The target is the U6 snRNA-associated Sm-like protein LSm6: MSLRKQTPSDFLKQIIGRPVVVKLNSGVDYRGVLACLDGYMNIALEQTEEYVNGQLKNKYGDAFIRGNNVLYISTQKRRM

The starting nanobody, numbered sequentially along its chain, is: QVQLVESGGGLVQAGGSLRLSCAASESTSSIETMGWFRQAPGPEREFVATIIWSDGSTYYRNSVKGRFTISRDNAKNTVYLQMNNMKPEDTAVYYCAAARRKSGSPYAPFIYWGQGTQVTVSS

Co-folded model of the target and the binder:
């Protein structure tokens, strides 16, 4: 077994086109389909929804998010 | 208000090339990024490419990376989309769009949209 530390770049390549959660430094979440992203966390999202404290606050369309506001990106793991 | 005018659409054979232009009619000082979206019949509009107005950084949908190139002409407030090696699945109405920087907001929504220009790729 070859244990290779997965880099952030490796993970990001695998999730383009997938539903994601983008957590901002402010604590706000954006959920949407990841259209594009770079190594500095600059992000284009489609069908974007804004969540605050786990509650849907707004539905936006397509948006660009500057990477300096992003804490992390994760996949949406379950469809309920 | 920023008005966006697209041009350059048309019919092209598979493997061919086409160049789209989008001119902004007014100052772009409040614009974070300008770029292109497309919509085929049925599916929702999808991101194609964008260029950051302040520094020229470019971002592409994976399916067009290496085939399409976005560029800008600051003097003309214009962005271009050079589309090479076109495929039938590139057939869509292409929309120019601009994302406005919002004070106090961590994101820039695309709120300015052109009327769209039809691009058809025949096989």
């Amino acid at each position: 077994m070859s244990l290779r530390k997965q880099t952030p770049s490796d993970f990001l390549k695998q999730i383009i086109g997938r539903p994601v959660v983008v957590k901002l430094n402010s604590g706000v979440d954006y959920r949407g389909v990841l259209a594009c992203l770079d190594g500095y966390m600059n992000i284009a999202l489609e069908q974007t929804e804004e969540y605050v404290n786990g509650q849907l606050k707004n539905k936006y369309g397509d948006a660009f998010i500057r990477g300096n506001n992003v804490l992390y990106i994760s996949t949406q793991k379950r469809r309920m | 208000q920023v008005q966006l005018v697209e041009s350059g659409g048309g019919l092209v054979q598979a493997g061919g090339s086409l160049r789209l232009s989008c001119a902004a009619s007014e100052s772009t000082s409040s614009i974070e990024t300008m770029g292109w979206f497309r919509q085929a019949p049925g599916p929702e509009r999808e991101f194609v490419a964008t260029i950051i107005w302040s520094d020229g950084s470019t971002y592409y949908r994976n399916s067009v990376k290496g085939r399409f190139t976005i560029s800008r002409d600051n003097a003309k407030n214009t962005v271009y989309l050079q589309m090479n090696n076109m495929k039938p699945e590139d057939t869509a109405v292409y929309y120019c769009a601009a994302a406005r920087r919002k004070s106090g907001s961590p994101y820039a929504p695309f709120i300015y949209w052109g009327q769209g220009t039809q691009v058809t790729v025949s096989s």

Every structure and outcome described here is a computational prediction, not a measurement.

## Mutant 1: positions 59 and 110

Editing the binder's tyrosine 59 to threonine in CDR2 and phenylalanine 110 to lysine in CDR3 sends computed binding down. Neither the starting design nor the mutant is placed reliably on LSm6, so contacts cannot explain the decline. The starting design remains the running best.

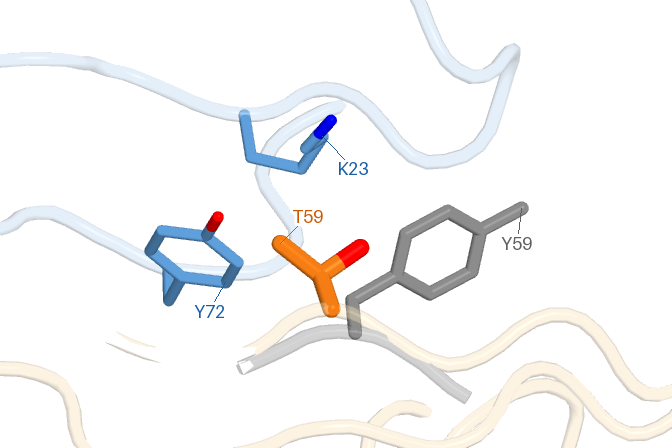
Tyrosine 59 to threonine near target Lys23 and Tyr72, with the old binder laid onto the new pose (old side chain gray, new orange, target residues blue). Each close-up shows one of several predicted models, with close polar atoms joined by dashes; the description keeps to bonds found in a majority of the models.

## Mutant 2: position 107

Changing tyrosine 107 to leucine in CDR3 makes the nanobody far more likely to bind, by the model. A well-defined complex emerges, with Leu107 nestled among the target's Tyr30, Tyr60, Ala63 and Ile65. These strand residues form a hydrophobic pocket that plausibly suits leucine better than a larger, hydroxyl-bearing ring. This mutant becomes the running best.

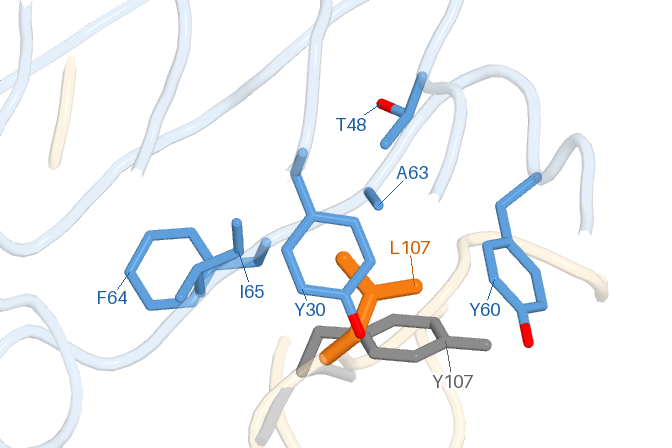
Tyrosine 107 to leucine among target Tyr30, Tyr60, Ala63 and Ile65.

## Mutant 3: position 52

The CDR2 edit isoleucine 52 to proline leaves computed binding about the same. Both residues rest against the target's Phe64, suggesting that either nonpolar side chain can supply this contact. Ile52 is kept.

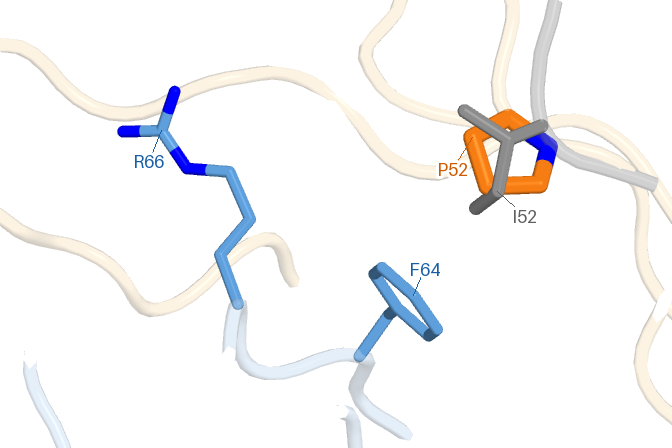
Isoleucine 52 to proline beside target Phe64 and Arg66.

## Mutant 4: positions 106 and 108

With proline 106 to phenylalanine and alanine 108 to glycine, the mutant is expected to be a far weaker binder. In the running best, Pro106 touches target Leu24 and Asn69, and Ala108 forms a backbone-to-backbone hydrogen bond with target Phe64. The mutant has no dependable placement and is discarded. Added bulk, a more flexible loop or both could be responsible.

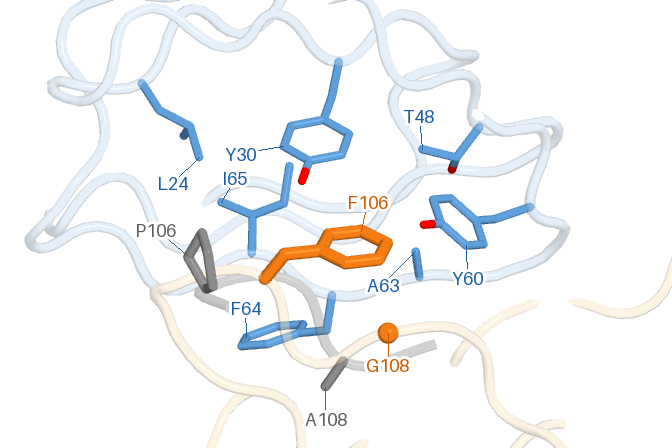
Proline 106 to phenylalanine and alanine 108 to glycine near target Leu24, Tyr30 and Phe64.

## Mutant 5: position 108

Changing alanine 108 to isoleucine makes little difference to predicted binding. Isoleucine preserves the backbone bond and adds contact with the target's Phe64 and Arg66. There appears to be room for a larger side chain, but these extra contacts bring no clear gain, and the edit is dropped.

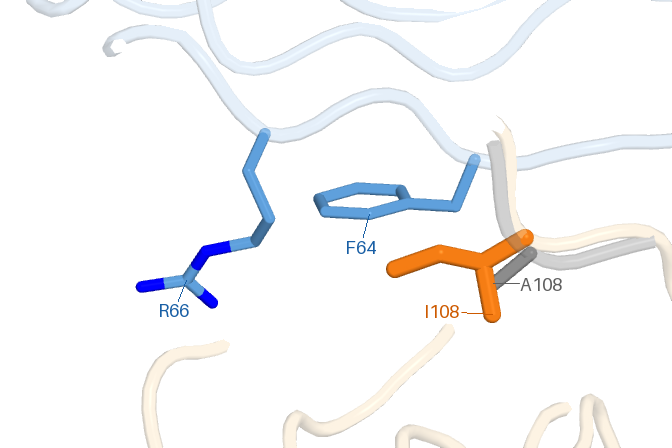
Alanine 108 to isoleucine beside target Phe64 and Arg66.

## Mutant 6: positions 109 and 110

Proline 109 to phenylalanine, combined with phenylalanine 110 to lysine, drives computed binding sharply down. Before the edits, Pro109 lies against target Tyr60, while Phe110 covers target Asp62 and Ala63 and shares a backbone hydrogen bond with Asp62. Afterwards the model cannot settle on a complex. Lysine might seem a natural partner for aspartate, but any such attraction fails to rescue this pair, which is rejected.

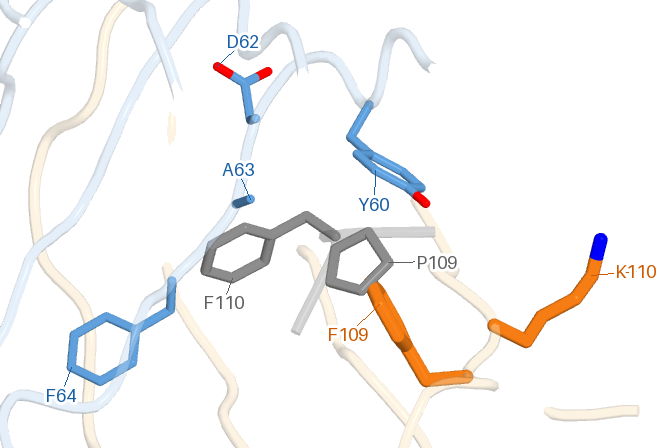
Proline 109 to phenylalanine and phenylalanine 110 to lysine, laid onto the earlier pose near target Tyr60, Asp62, Ala63 and Phe64.

## Mutant 7: position 55

With aspartate 55 to tyrosine in CDR2, the nanobody is about as likely to bind, by the model. A salt bridge to the target's Arg66 gives way to a glancing contact, while binder Pro106 gains a backbone hydrogen bond with that arginine. Either the salt bridge matters little or the new bond compensates. Asp55 stays.

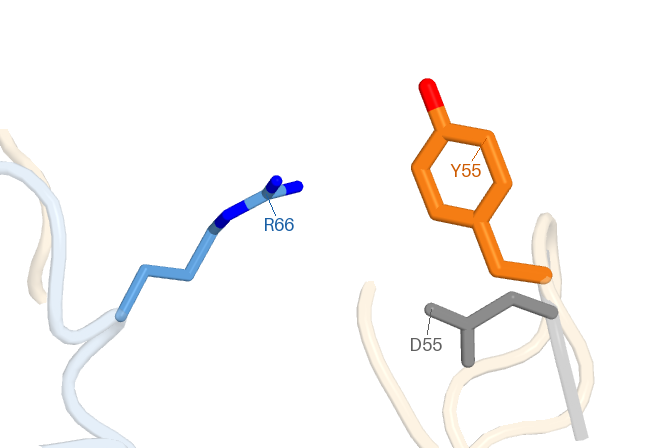
Aspartate 55 to tyrosine beside target Arg66.

## Mutant 8: positions 102 and 107

Two CDR3 edits, lysine 102 to leucine and leucine 107 to proline, are expected to give a weaker binder. Leu102 sits against target Tyr60, which lysine only grazes, and binder Ser105 gains a hydrogen bond to the same tyrosine. Pro107, however, retains target Tyr30 and Tyr60 while losing Ala63 and Ile65. A partly emptied pocket probably outweighs the gains, and neither edit is carried forward from this mutant.

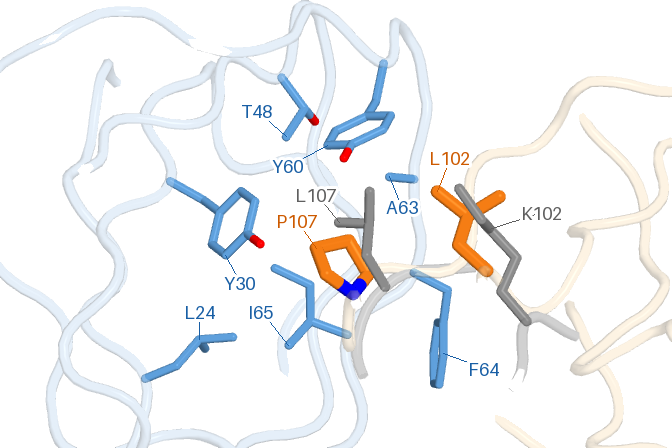
Leucine 107 to proline and lysine 102 to leucine near target Tyr30, Tyr60, Ala63 and Ile65.

## Mutant 9: positions 106 and 107

After proline 106 to isoleucine and leucine 107 to isoleucine, computed binding holds steady. Ile106 keeps target Leu24 and Asn69 and adds Ile65, while Ile107 meets the same pocket residues as leucine. The pocket seems to accept another aliphatic side chain of equal size, at least in this pairing. The running best is unchanged.

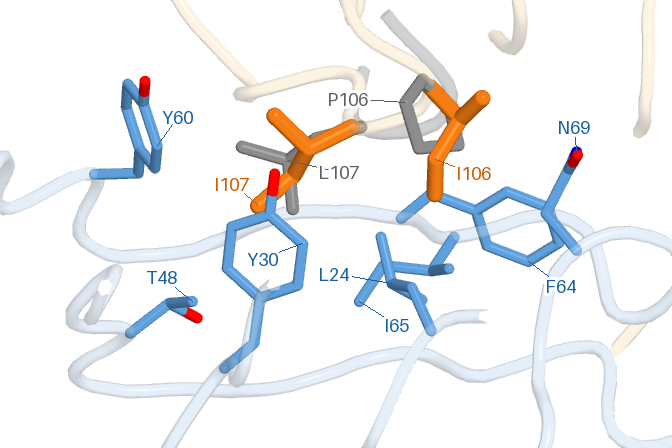
Leucine 107 to isoleucine and proline 106 to isoleucine near target Leu24, Tyr30, Tyr60, Ile65 and Asn69.

## Mutant 10: positions 108 and 110

With alanine 108 to leucine and phenylalanine 110 to tyrosine, computed binding goes up. The backbone bonds to target Phe64 and Asp62 persist, and both new residues lean against Phe64. Elsewhere, binder Glu32 loses its salt bridge and other contact with target Arg66, and binder Thr33 leaves Phe64. Better burial of that ring by CDR3 may outweigh these losses, though this mutant cannot separate the edits. Both enter the running best.

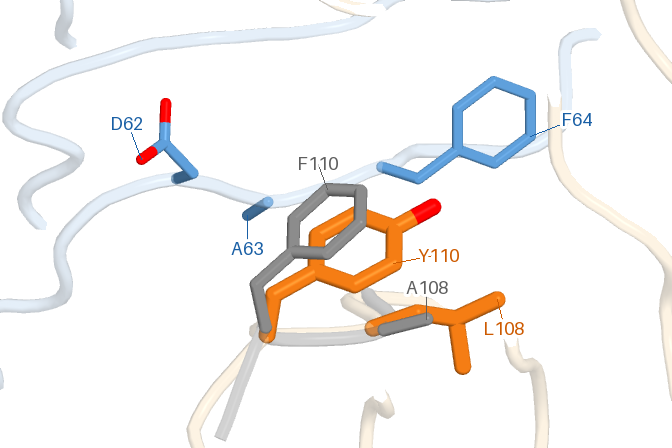
Phenylalanine 110 to tyrosine and alanine 108 to leucine along target Asp62, Ala63 and Phe64.

## Mutant 11: positions 102 and 106

Pairing lysine 102 to leucine with proline 106 to alanine is expected to give a stronger binder. Leucine turns a faint touch on target Tyr60 into a fuller nonpolar contact, while Ala106 keeps target Asn69 and gives up Leu24. The gain could come from covering the tyrosine, from relieving proline's constraint on the loop, or from both. This mutant is the new running best.

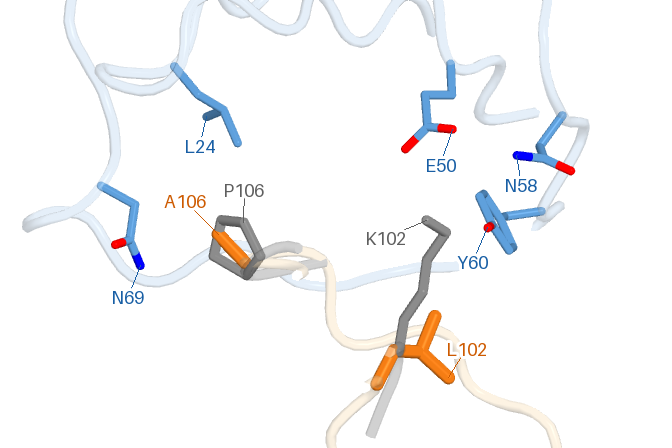
Proline 106 to alanine and lysine 102 to leucine near target Leu24, Tyr60 and Asn69.

## Mutant 12: position 110

Reverting tyrosine 110 to phenylalanine leaves predicted binding essentially level. Both residues make the backbone bond to target Asp62 and lie across Asp62, Ala63 and Phe64. The hydroxyl therefore seems dispensable, which hints that Leu108 matters more in mutant 10. Tyr110 is retained.

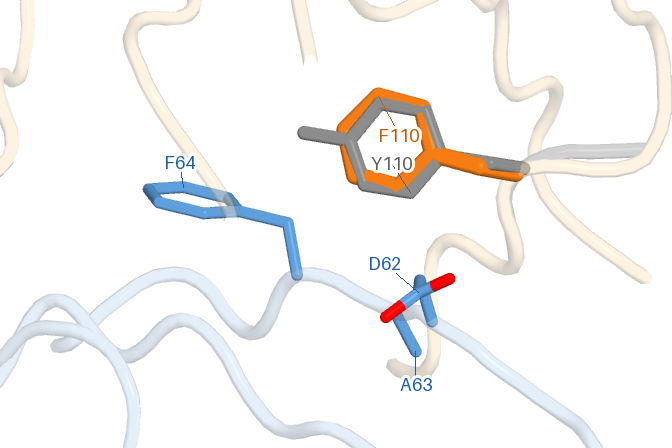
Tyrosine 110 to phenylalanine along target Asp62, Ala63 and Phe64.

## Mutant 13: position 107

Changing leucine 107 to glycine makes the nanobody far less likely to bind, by the model. In the running best, leucine contacts target Tyr30, Thr48, Tyr60, Ala63 and Ile65. Without its side chain no reliable complex is predicted, consistent with a role as a hydrophobic anchor. Leu107 stays.

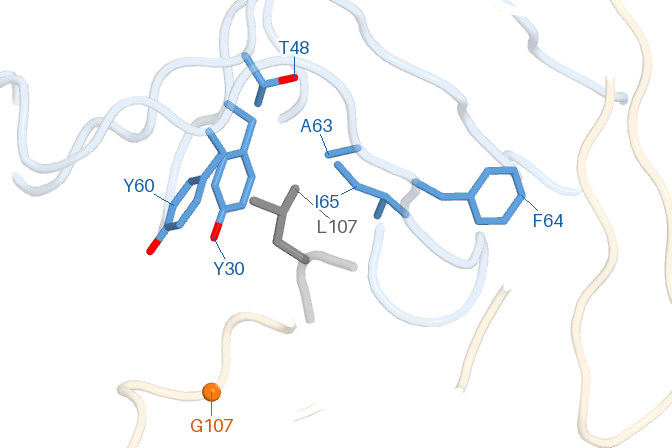
Leucine 107 to glycine, laid onto the earlier pose among target Tyr30, Thr48, Tyr60, Ala63 and Ile65.

## Mutant 14: positions 107 and 110

With leucine 107 to tyrosine and tyrosine 110 to phenylalanine, computed binding goes down steeply. Both positions keep their target partners, and binder Leu108 even gains target Arg66, so the contacts do not explain the drop. Because the edit at 110 is neutral alone, Tyr107 is the likely cause, perhaps through crowding or burial of its hydroxyl. The mutant is set aside.

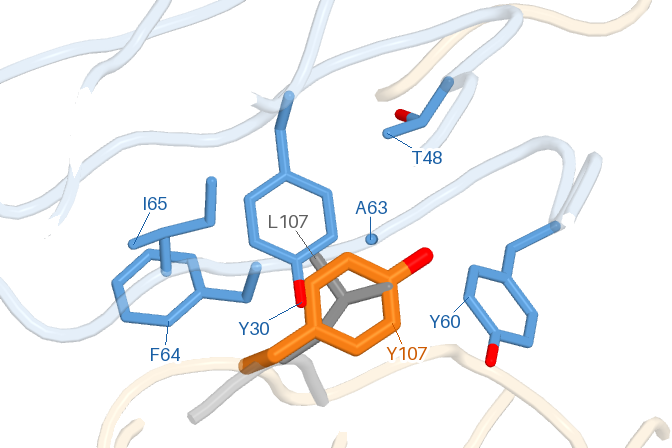
Leucine 107 to tyrosine among target Tyr30, Thr48, Tyr60, Ala63 and Ile65.

## Mutant 15: positions 59 and 102

Tyrosine 59 to glutamate together with leucine 102 to isoleucine is expected to yield a much weaker binder. Tyr59 contacts target Asp38, Asn42 and Phe64 and hydrogen-bonds to Asn42. Glu59 reaches only Cys36 and Asp38 of the target, where like charges may repel. Ile102, meanwhile, loses target Tyr60 and finds no stable partner. Either edit could account for the decline, and neither is kept.

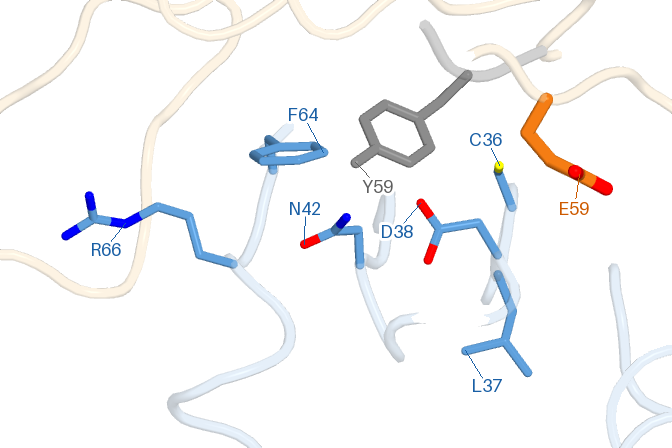
Tyrosine 59 to glutamate near target Cys36, Asp38, Asn42 and Phe64.

## Mutant 16: positions 106 and 107

Editing alanine 106 to phenylalanine and leucine 107 to threonine lowers computed binding greatly. Phe106 trades target Asn69 for Leu24, Ser26 and Val28, and its backbone hydrogen-bonds to target Tyr30. Thr107 keeps target Tyr30 and Tyr60 and bonds to the backbone of Phe64, but loses Thr48, Ala63 and Ile65. The new contacts apparently cannot replace a filled pocket, although the bulky ring may also displace the loop. The running best stands.

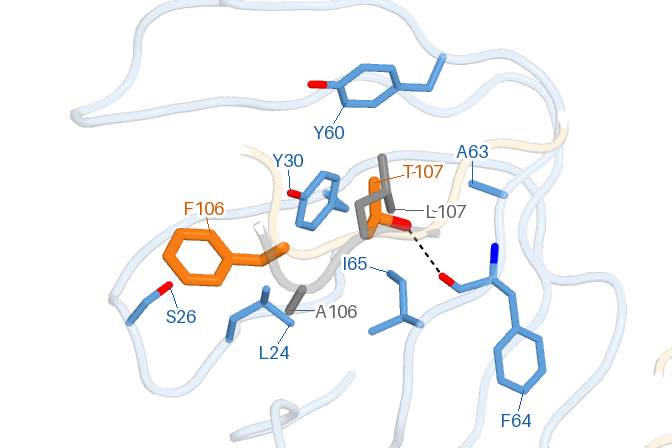
Leucine 107 to threonine and alanine 106 to phenylalanine near target Leu24, Ser26, Tyr30, Tyr60 and Phe64.

## Mutant 17: position 110

The edit tyrosine 110 to glutamate leaves the design far less likely to bind, by the model, and is rejected. Tyrosine lies along target Asp62, Ala63 and Phe64, whereas the mutant's placement is uncertain. Losing the ring and bringing a negative charge near Asp62 are both plausible causes.

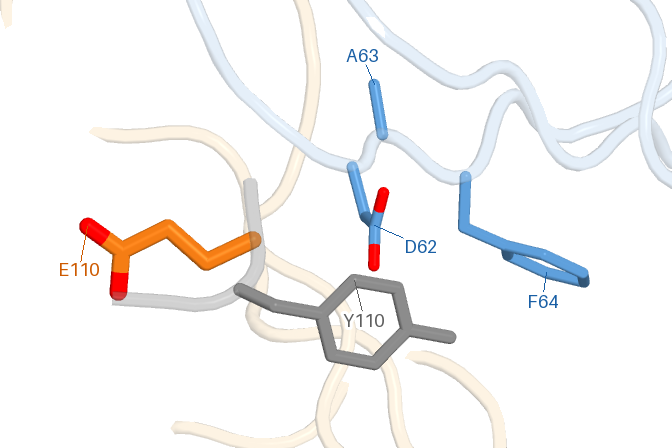
Tyrosine 110 to glutamate with target Asp62, Ala63 and Phe64.

## Mutant 18: position 110

With tyrosine 110 to proline, computed binding falls a long way, and no trustworthy complex remains. Proline lacks both the aromatic ring and a backbone amide hydrogen, so it may disrupt the pairing with target Asp62 as well as the side-chain contacts. The edit is discarded.

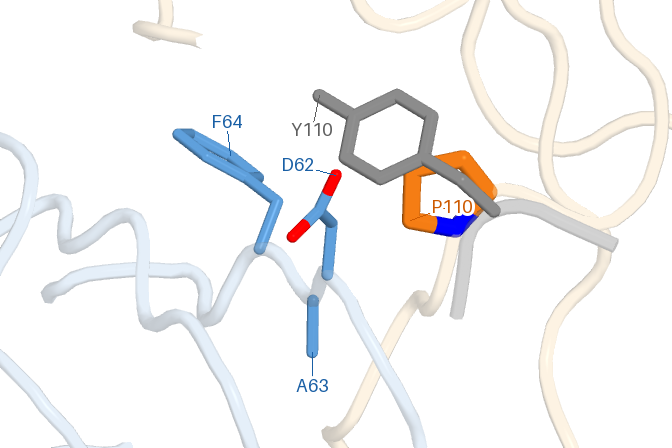
Tyrosine 110 to proline with target Asp62, Ala63 and Phe64.

## Mutant 19: position 110

Changing tyrosine 110 to isoleucine is expected to produce a far weaker binder. Isoleucine is hydrophobic and has an ordinary backbone amide, yet the model cannot position the mutant reliably. Since only phenylalanine substitutes well among the residues tried, target Asp62, Ala63 and Phe64 appear to call for a flat aromatic ring. Tyr110 remains.

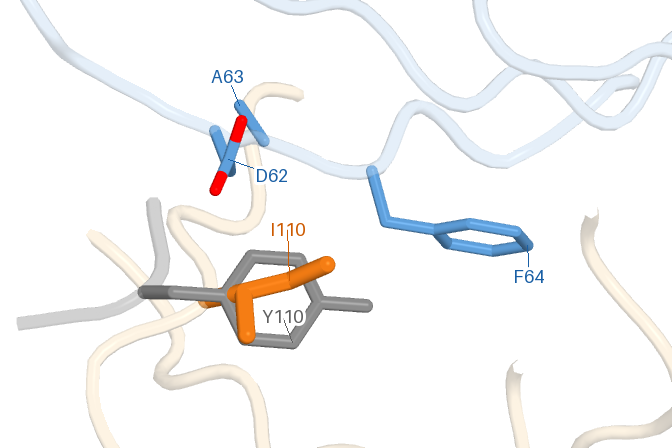
Tyrosine 110 to isoleucine with target Asp62, Ala63 and Phe64.

## What the predictions favor

The best design overall is mutant 11, which has a confidently modelled interface and is expected to bind far more strongly than the start. It carries lysine 102 to leucine, proline 106 to alanine, tyrosine 107 to leucine, alanine 108 to leucine and phenylalanine 110 to tyrosine.

Its sequence is: QVQLVESGGGLVQAGGSLRLSCAASESTSSIETMGWFRQAPGPEREFVATIIWSDGSTYYRNSVKGRFTISRDNAKNTVYLQMNNMKPEDTAVYYCAAARRLSGSALLPYIYWGQGTQVTVSS

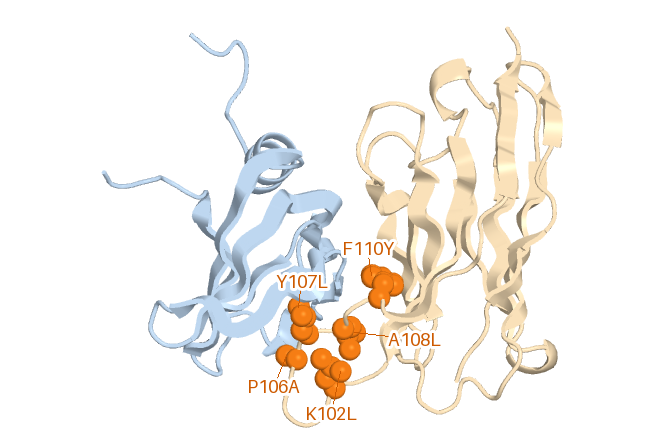
The final complex, with the target pale blue, the binder pale orange and side chains that differ from the start as orange spheres.

The predictions favor a CDR3 that runs along target residues 62 to 64, held by backbone hydrogen bonds from binder positions 108 and 110. The clearest preferences are a leucine-sized aliphatic side chain at 107, filling the pocket beside target Tyr30 and Tyr60, and an aromatic ring at 110. Leucines at 102 and 108, against target Tyr60 and Phe64, and alanine at 106 are also favored, on the evidence of paired edits.

Around this core, binder Thr50, Ile52 and Tyr59 help enclose target Phe64, and binder Asp55 makes an apparently replaceable salt bridge. Framework contacts, untested by edits, include a salt bridge from Arg45 to target Asp62, and Phe47 against target Ala35, Cys36 and Ala44.

The predictions argue against glycine or tyrosine at binder position 107, and against glutamate, proline or isoleucine at 110. Less directly, paired edits caution against proline or threonine at 107, phenylalanine at 106, lysine at 110, and glutamate at 59 beside the target's Asp38.